Biochemist: How does an antibody grip a patch where exposed tyrosine, proline and leucine sit among charges of both signs? The target is DNA polymerase III subunit beta from Pseudomonadota, possibly just one domain.

Target sequence: MHQLVTNKQKEIAAICRKHKVERLEVFGSAARGTDFNSLTSDIDFLVEYQTPLLPGLFERRVQLQDDLQTVLKRKVDLIRKGTIRNPYLKQSIEEDREVVFED

Starting Fv: VH: QVQLVQSGAEVKKPGASVKVSCKASGYTFTNYVIHWVRQAPGQRLEWMGWINIDSGTTRYSQKFQDRVTITRDTSTTTAYMELSSLRSEDTAVYYCALNDLKSPDISLKIWGQGTMVTVSS VL: DIVMTQSPDSLAVSLGERATINCKSSQSLYDSDSDINLLAWYQQKPGQPPNLLIYWASTRASGVPDRFSGSGSGTDFTLTISSLQAEDVAVYYCHQMTPNSVTFGGGTKVEIK

The predicted pose of the binder on its target:
């Protein structure tokens, strides 16, 4: 896991609690840490919300994304667990996913 | 929109190797999988393997795994397919095709133009 | 590898009539985690790369005319062209999309009768 993420774990945890996130995982180059470009790489997260699932998922995603981008000072992409239909993406995530926050 | 541009046609002798390039252009940095698919004259499409451009992870068809090597250069967003120990049966058009991992339109939506490889004595 | 079998090998259909192409896989293509079938259909015209028509067995790709539809699940799949047009003369391929084994059907040539 790249230090840009680990250095902000307290802030990320506070954001996750604010948005009722059950589990947040990083994947891709930020998870691998070896091929992350600190100037240009996005940070990709897999998000699982607490149950019961509250309405307004689009707005919640936007607000969660904005809060994470503010703390991490770079573009953040969020994928909600259970919405992945690309089998190549599923495999890629399983190969390198790491837990950042778990309630 | 992403485009895939492949290297030009090649003529090879049996026993040689060929390396075909596939450059992705017209996109921002995102996760992609590049597939290599060939088609001999009058024959069906044959999948050879894929590479994840971001991670470098590869998978190969059992038929080709001993002769094919797929690589990438992330700085130029280019994938390469090298087929060794060429035989006349390897005469085919070689395609690259892209799956954008973040696109809802999965599968091989974007294809390169194809590279004709002719293997003859 | 998963074997993909297409039928017929060729098909002649009058303009405006229905064309039906079948594809059978040696293993189920149903992915229970995603509730989708990992099957796509491609159109290929001479001298051109394949063009995606249908993914997830029944979802039309962007820009594909409504006359193209896909159906089926598990091991048996169908591509239907409801009203054949002159520009639909091509070879059609089914394709299974699992990450570990990717295979194409043998193709079906569609011609105007």
């Amino acid at each position: 896991m790249h230090q840009l993420v680990t250095n902000k774990q307290k802030e990320i945890a506070a954001i996750c609690r604010k948005h009722k996130v059950e589990r947040l995982e990083v994947f891709g180059s930020a998870a691998r840490g070896t091929d992350f470009n600190s100037l240009t790489s996005d940070i990709d997260f897999l998000v699982e919300y607490q149950t019961p699932l509250l309405p307004g998922l689009f707005e919640r995603r936007v607000q969660l994304q904005d809060d994470l981008q503010t703390v991490l000072k770079r573009k953040v992409d969020l994928i909600r667990k259970g919405t992945i239909r690309n089998p190549y993406l599923k495999q890629s995530i399983e190969e390198d996913r790491e837990v950042v926050f778990e309630d | 929109q992403v485009q895939l541009v492949q290297s030009g046609a090649e003529v090879k002798k049996p026993g040689a190797s060929v390396k075909v390039s596939c450059k992705a252009s017209g996109y921002t940095f995102t996760n992609y999988v590049i597939h290599w698919v060939r088609q001999a004259p009058g024959q069906r499409l044959e999948w050879m393997g894929w590479i994840n451009i971001d991670s470098g992870t590869t998978r190969y068809s059992q038929k080709f795994q001993d002769r094919v090597t797929i690589t990438r250069d992330t700085s130029t967003t280019t994938a390469y397919m090298e087929l060794s120990s060429l035989r006349s049966e390897d005469t085919a058009v070689y395609y690259c095709a892209l799956n954008d991992l973040k696109s809802p339109d999965i599968s091989l939506k974007i294809w390169g133009q194809g590279t004709m490889v002719t293997v003859s004595s | 590898d998963i074997v993909m079998t297409q039928s017929p090998d060729s098909l002649a259909v009058s303009l405006g009539e229905r064309a039906t192409i079948n594809c059978k896989s040696s293993q189920s293509l149903y992915d229970s985690d995603s509730d989708i079938n990992l099957l796509a259909w491609y159109q290929q015209k001479p001298g051109q790369p394949p063009n995606l028509l249908i993914y997830w067995a029944s979802t039309r790709a962007s820009g594909v005319p409504d006359r193209f539809s896909g159906s089926g699940s598990g091991t048996d799949f169908t591509l239907t062209i409801s009203s054949l047009q002159a520009e639909d003369v091509a070879v059609y391929y089914c394709h299974q999309m699992t990450p570990n084994s990717v295979t194409f059907g043998g193709g079906t040539k569609v011609e105007i009768k």

Structural biologist: Numbering runs sequentially along each chain, without an antibody scheme. Every structure and outcome here is computed, with no laboratory measurement behind it.

Biochemist: Heavy Lys102 forms a salt bridge with target Asp77, and light Ser34 hydrogen-bonds to target Lys90 and the Ile84 backbone. Is heavy K102L with light S34R likely to hurt?

Structural biologist: Yes, predicted binding falls sharply. No reliable pose emerges, but losing a salt bridge and placing arginine near target Lys90 could both contribute.

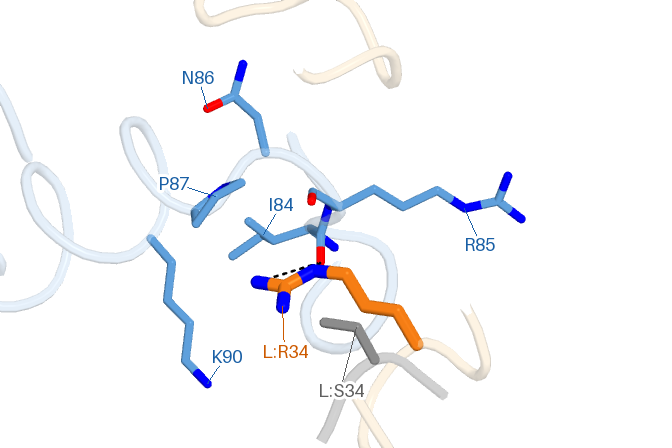
Light S34R near target Ile84, Arg85 and Lys90, with the old side chain gray, the new one orange and target residues blue. The close-ups each come from a single predicted structure, whose polar contacts are dashed; the discussion ignores those that don't recur across predictions.

Biochemist: Light Pro99 rests against target Pro87, Tyr88 and Gln91. Does light P99M, with heavy K102Y and light S34Y, gain or lose affinity?

Structural biologist: It loses predicted affinity. Its placement is uncertain, though the missing heavy lysine is again a suspect.

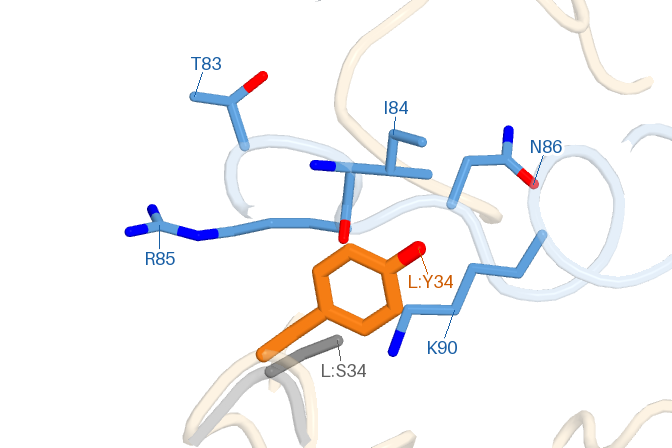
Light S34Y, laid onto the earlier pose, near target Ile84, Arg85 and Lys90.

Biochemist: Heavy Leu101, in CDR-H3, nestles against target Tyr88 and Leu89. True or false: heavy L101F would favor binding.

Structural biologist: False; it is predicted to disfavor binding. Without a trustworthy pose, I can only infer that a rigid ring fits less well than leucine.

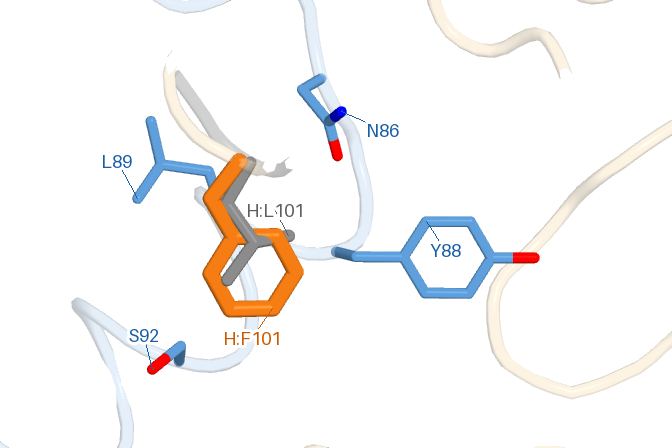
Heavy L101F beside target Tyr88 and Leu89.

Biochemist: Heavy Thr57 just grazes target Glu95. Verdict on heavy T57V?

Structural biologist: Neutral in the prediction. Valine makes the same marginal contact, so the hydroxyl probably contributes little. The starting design remains the current lead.

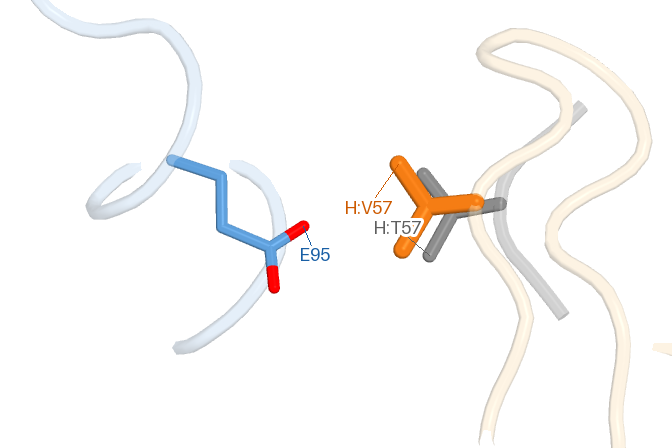
Heavy T57V beside target Glu95.

Biochemist: Heavy Asp54 pairs with target Arg32 near the like-charged Asp35, heavy Arg59 pairs with target Glu95, and heavy Asp100 brushes target Asn86. Would heavy D54E, R59H and D100N together hurt?

Structural biologist: No, they are predicted to help, and this variant becomes the current lead. Heavy Glu54 keeps both charged neighbors, and heavy Asn100 stays peripheral. Heavy His59 lies against target Gln91 and hydrogen-bonds to target Glu95, so a compact polar ring may suit that helix, though no mutation can be credited individually.

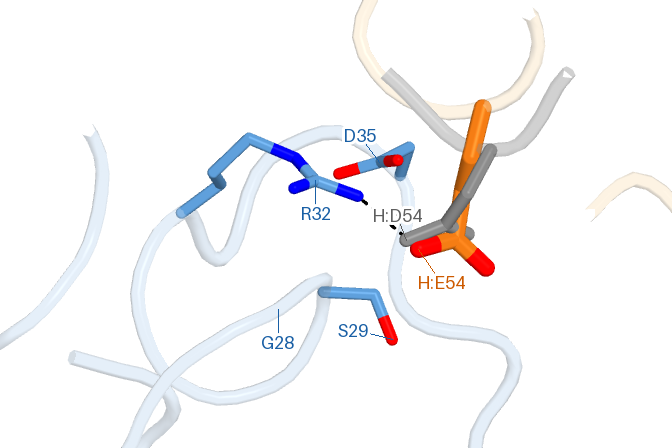
Heavy D54E near target Arg32 and Asp35.

Biochemist: Heavy Ser103 skims target Asn86, light Asp31 pairs with target Lys90, and light Met97 now scarcely reaches target Pro87 and Tyr88. Does affinity rise or fall with heavy S103T plus light D31L and M97Y?

Structural biologist: Predicted affinity falls. Light Tyr97 presses against both its target neighbors, its backbone hydrogen-bonding to Tyr88, while heavy Thr103 stays marginal. Light Leu31 has no steady contact, so the lost salt bridge may outweigh the added packing.

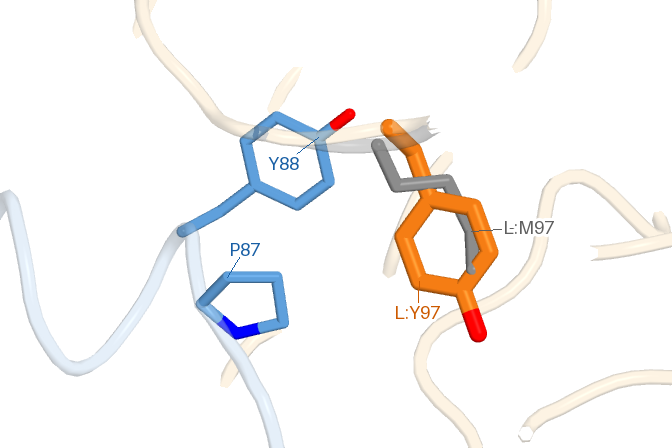
Light M97Y beside target Pro87 and Tyr88.

Biochemist: True or false: heavy L101N with light D31N would favor binding. The old residues meet target Tyr88 and Leu89, and target Lys90, respectively.

Structural biologist: False; modelled binding is far worse. There is no dependable pose, but giving up a hydrophobic contact and a complementary charge together is plausibly costly.

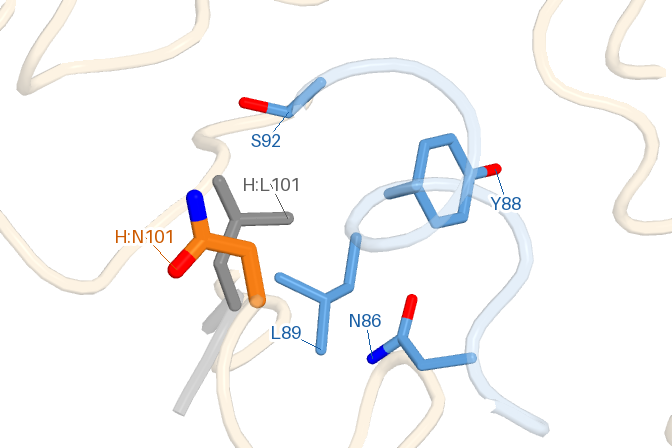
Heavy L101N beside target Tyr88 and Leu89.

Biochemist: Heavy His59 contacts target Gln91 and Glu95, and light Ser34 now leans on target Arg85. Verdict on heavy H59R with light S34D?

Structural biologist: Strongly detrimental, as computed. Yet heavy Arg59 regains its salt bridge to target Glu95, and light Asp34 adds one to target Lys90. Heavy Asn52 loses its hydrogen bond to target Ser92 and some packing disappears, but the contacts don't readily explain so large a drop.

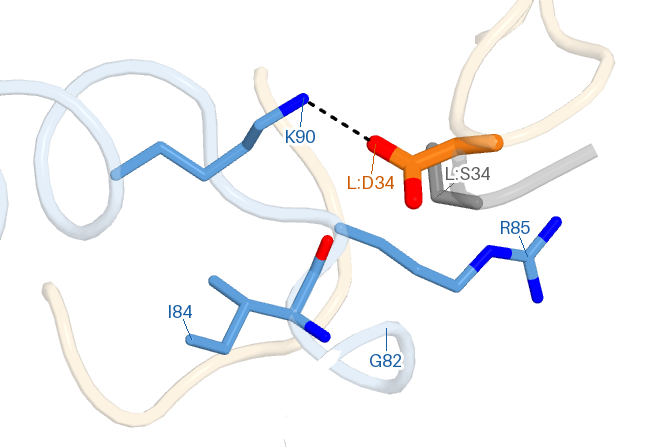
Light S34D near target Arg85 and Lys90.

Biochemist: Heavy Ser55 sits against target Arg32. Is heavy S55R likely to harm the interaction?

Structural biologist: Yes, the predicted harm is large. No convincing pose results; a bulky cation beside the target's arginine probably brings crowding and repulsion.

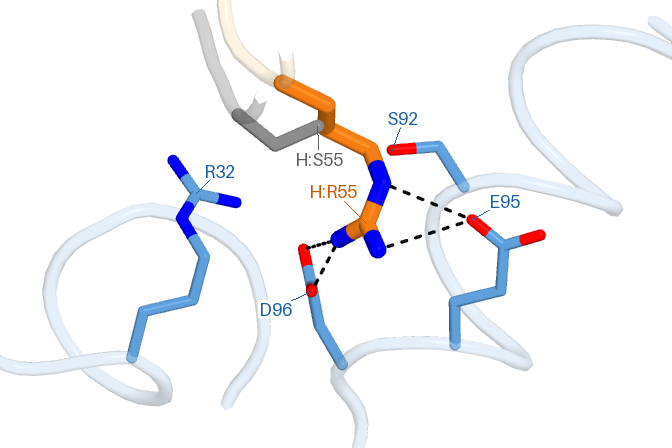
Heavy S55R near target Arg32, Ser92 and Glu95.

Biochemist: Back at the leucine touching target Tyr88 and Leu89, does heavy L101W gain or lose affinity?

Structural biologist: It is expected to lose a great deal. The pose is unresolved, but together with phenylalanine, this suggests little room for aromatic bulk.

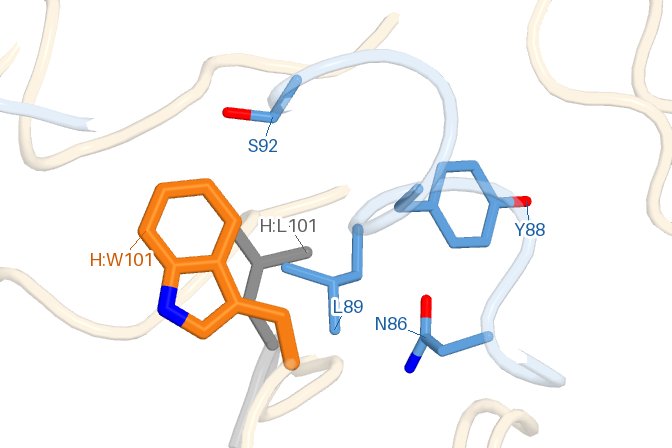
Heavy L101W beside target Tyr88 and Leu89.

Biochemist: Light Val102, in CDR-L3, hardly reaches target Tyr88. True or false: light V102N would favor binding.

Structural biologist: True, by prediction, and it joins the current lead. The asparagine packs against target Tyr88 and hydrogen-bonds to it, suggesting that this tyrosine welcomes a polar partner. Light Trp56 also gains a hydrogen bond to the backbone of target Arg85.

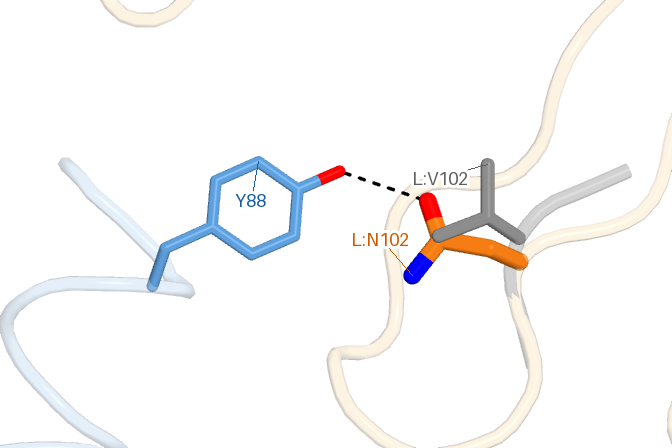
Light V102N beside target Tyr88.

Biochemist: Heavy Ser107 has no lasting target contact. Verdict on heavy S107E?

Structural biologist: Computed as neutral, so it isn't kept. Glutamate finds no partner either, which probably explains the indifference.

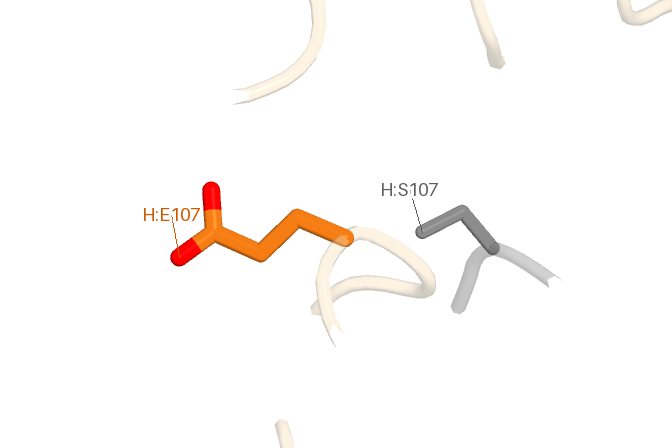
Heavy S107E, with the old binder laid onto the new pose and no target residue close enough to draw.

Biochemist: Heavy Leu101 touches target Tyr88 and Leu89, light Leu38 touches target Pro87, and light Pro99 currently touches target Gln91. Would heavy L101V with light L38N and P99K hurt?

Structural biologist: Yes, severely, the prediction says. The variant has no credible pose. Shrinking one nonpolar contact and making the others polar probably undermines packing, but their effects can't be separated.

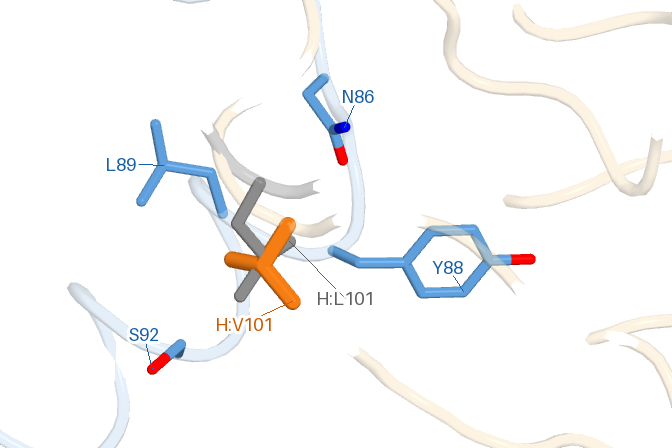
Heavy L101V beside target Tyr88 and Leu89.

Biochemist: Light Met97 only brushes target Pro87 and Tyr88, and light Thr98 makes no steady contact. Does light M97E with T98S gain or lose affinity?

Structural biologist: It gains predicted affinity, and both mutations enter the current lead. Light Glu97 hydrogen-bonds to target Tyr88, and light Pro99 regains contact with that residue, although a few contacts elsewhere fade. Light Ser98 remains unengaged, so the new hydrogen-bond acceptor is the likelier cause, though no variant isolates it.

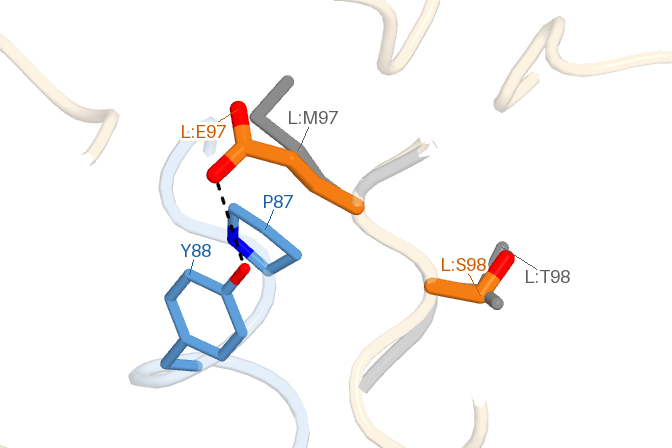
Light M97E and T98S near target Pro87 and Tyr88.

Biochemist: Light Trp56 lies against target Arg85, and light Pro99 against target Pro87, Tyr88 and Gln91. Verdict on light W56Q with P99V?

Structural biologist: Very detrimental in the prediction. Light Val99 keeps proline's partners, but light Gln56 hardly reaches target Arg85, and light Ile36 loses that contact too. Removing an aromatic face from the arginine may be the main cost, though valine could share the blame.

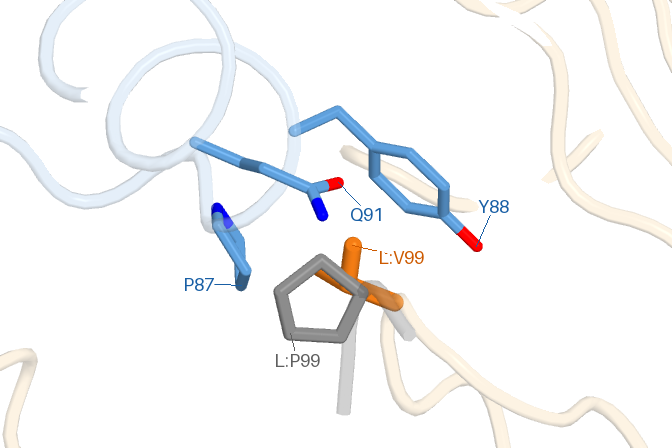
Light P99V near target Pro87, Tyr88 and Gln91.

Biochemist: Which design comes out best overall?

Structural biologist: The one carrying heavy D54E, R59H and D100N with light M97E, T98S and V102N. Its predicted binding is far better than the starting design's, with moderate confidence in the modelled interface.

Final Fv: VH: QVQLVQSGAEVKKPGASVKVSCKASGYTFTNYVIHWVRQAPGQRLEWMGWINIESGTTHYSQKFQDRVTITRDTSTTTAYMELSSLRSEDTAVYYCALNNLKSPDISLKIWGQGTMVTVSS VL: DIVMTQSPDSLAVSLGERATINCKSSQSLYDSDSDINLLAWYQQKPGQPPNLLIYWASTRASGVPDRFSGSGSGTDFTLTISSLQAEDVAVYYCHQESPNSNTFGGGTKVEIK

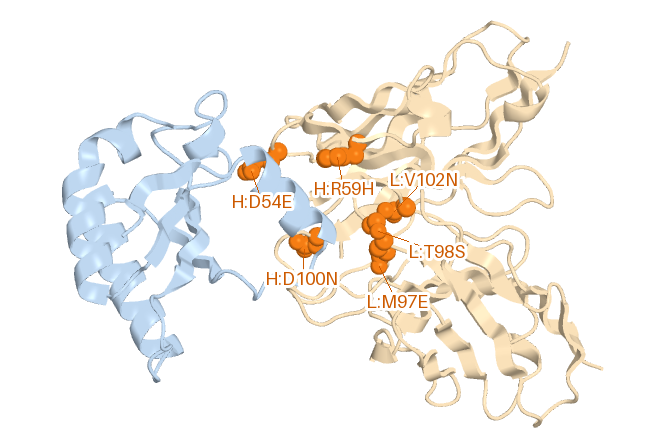
The whole final complex, target pale blue and binder pale orange, with side chains that differ from the start as orange spheres.

Biochemist: So what does this target want from a binder?

Structural biologist: The predictions favor surrounding target Tyr88 with packing from heavy Val33, His35, Trp50 and Leu101 and light Pro99, plus hydrogen bonds from light Glu97 and Asn102. Nearby, they favor keeping nonpolar light Leu38 on target Pro87 and aromatic light Trp56 on target Arg85.

Around that core, the preferred design matches charges: heavy Glu54 to target Arg32, heavy Lys102 to target Asp44 and Asp77, and light Asp31 and Asp33 to target Lys90. Heavy His59 supplies a polar ring for target Gln91 and Glu95.

The predictions argue against aromatic bulk at heavy position 101, arginine at heavy position 55 and, less cleanly, trading established nonpolar contacts for polar ones. Extra salt bridges alone don't guarantee better predicted binding.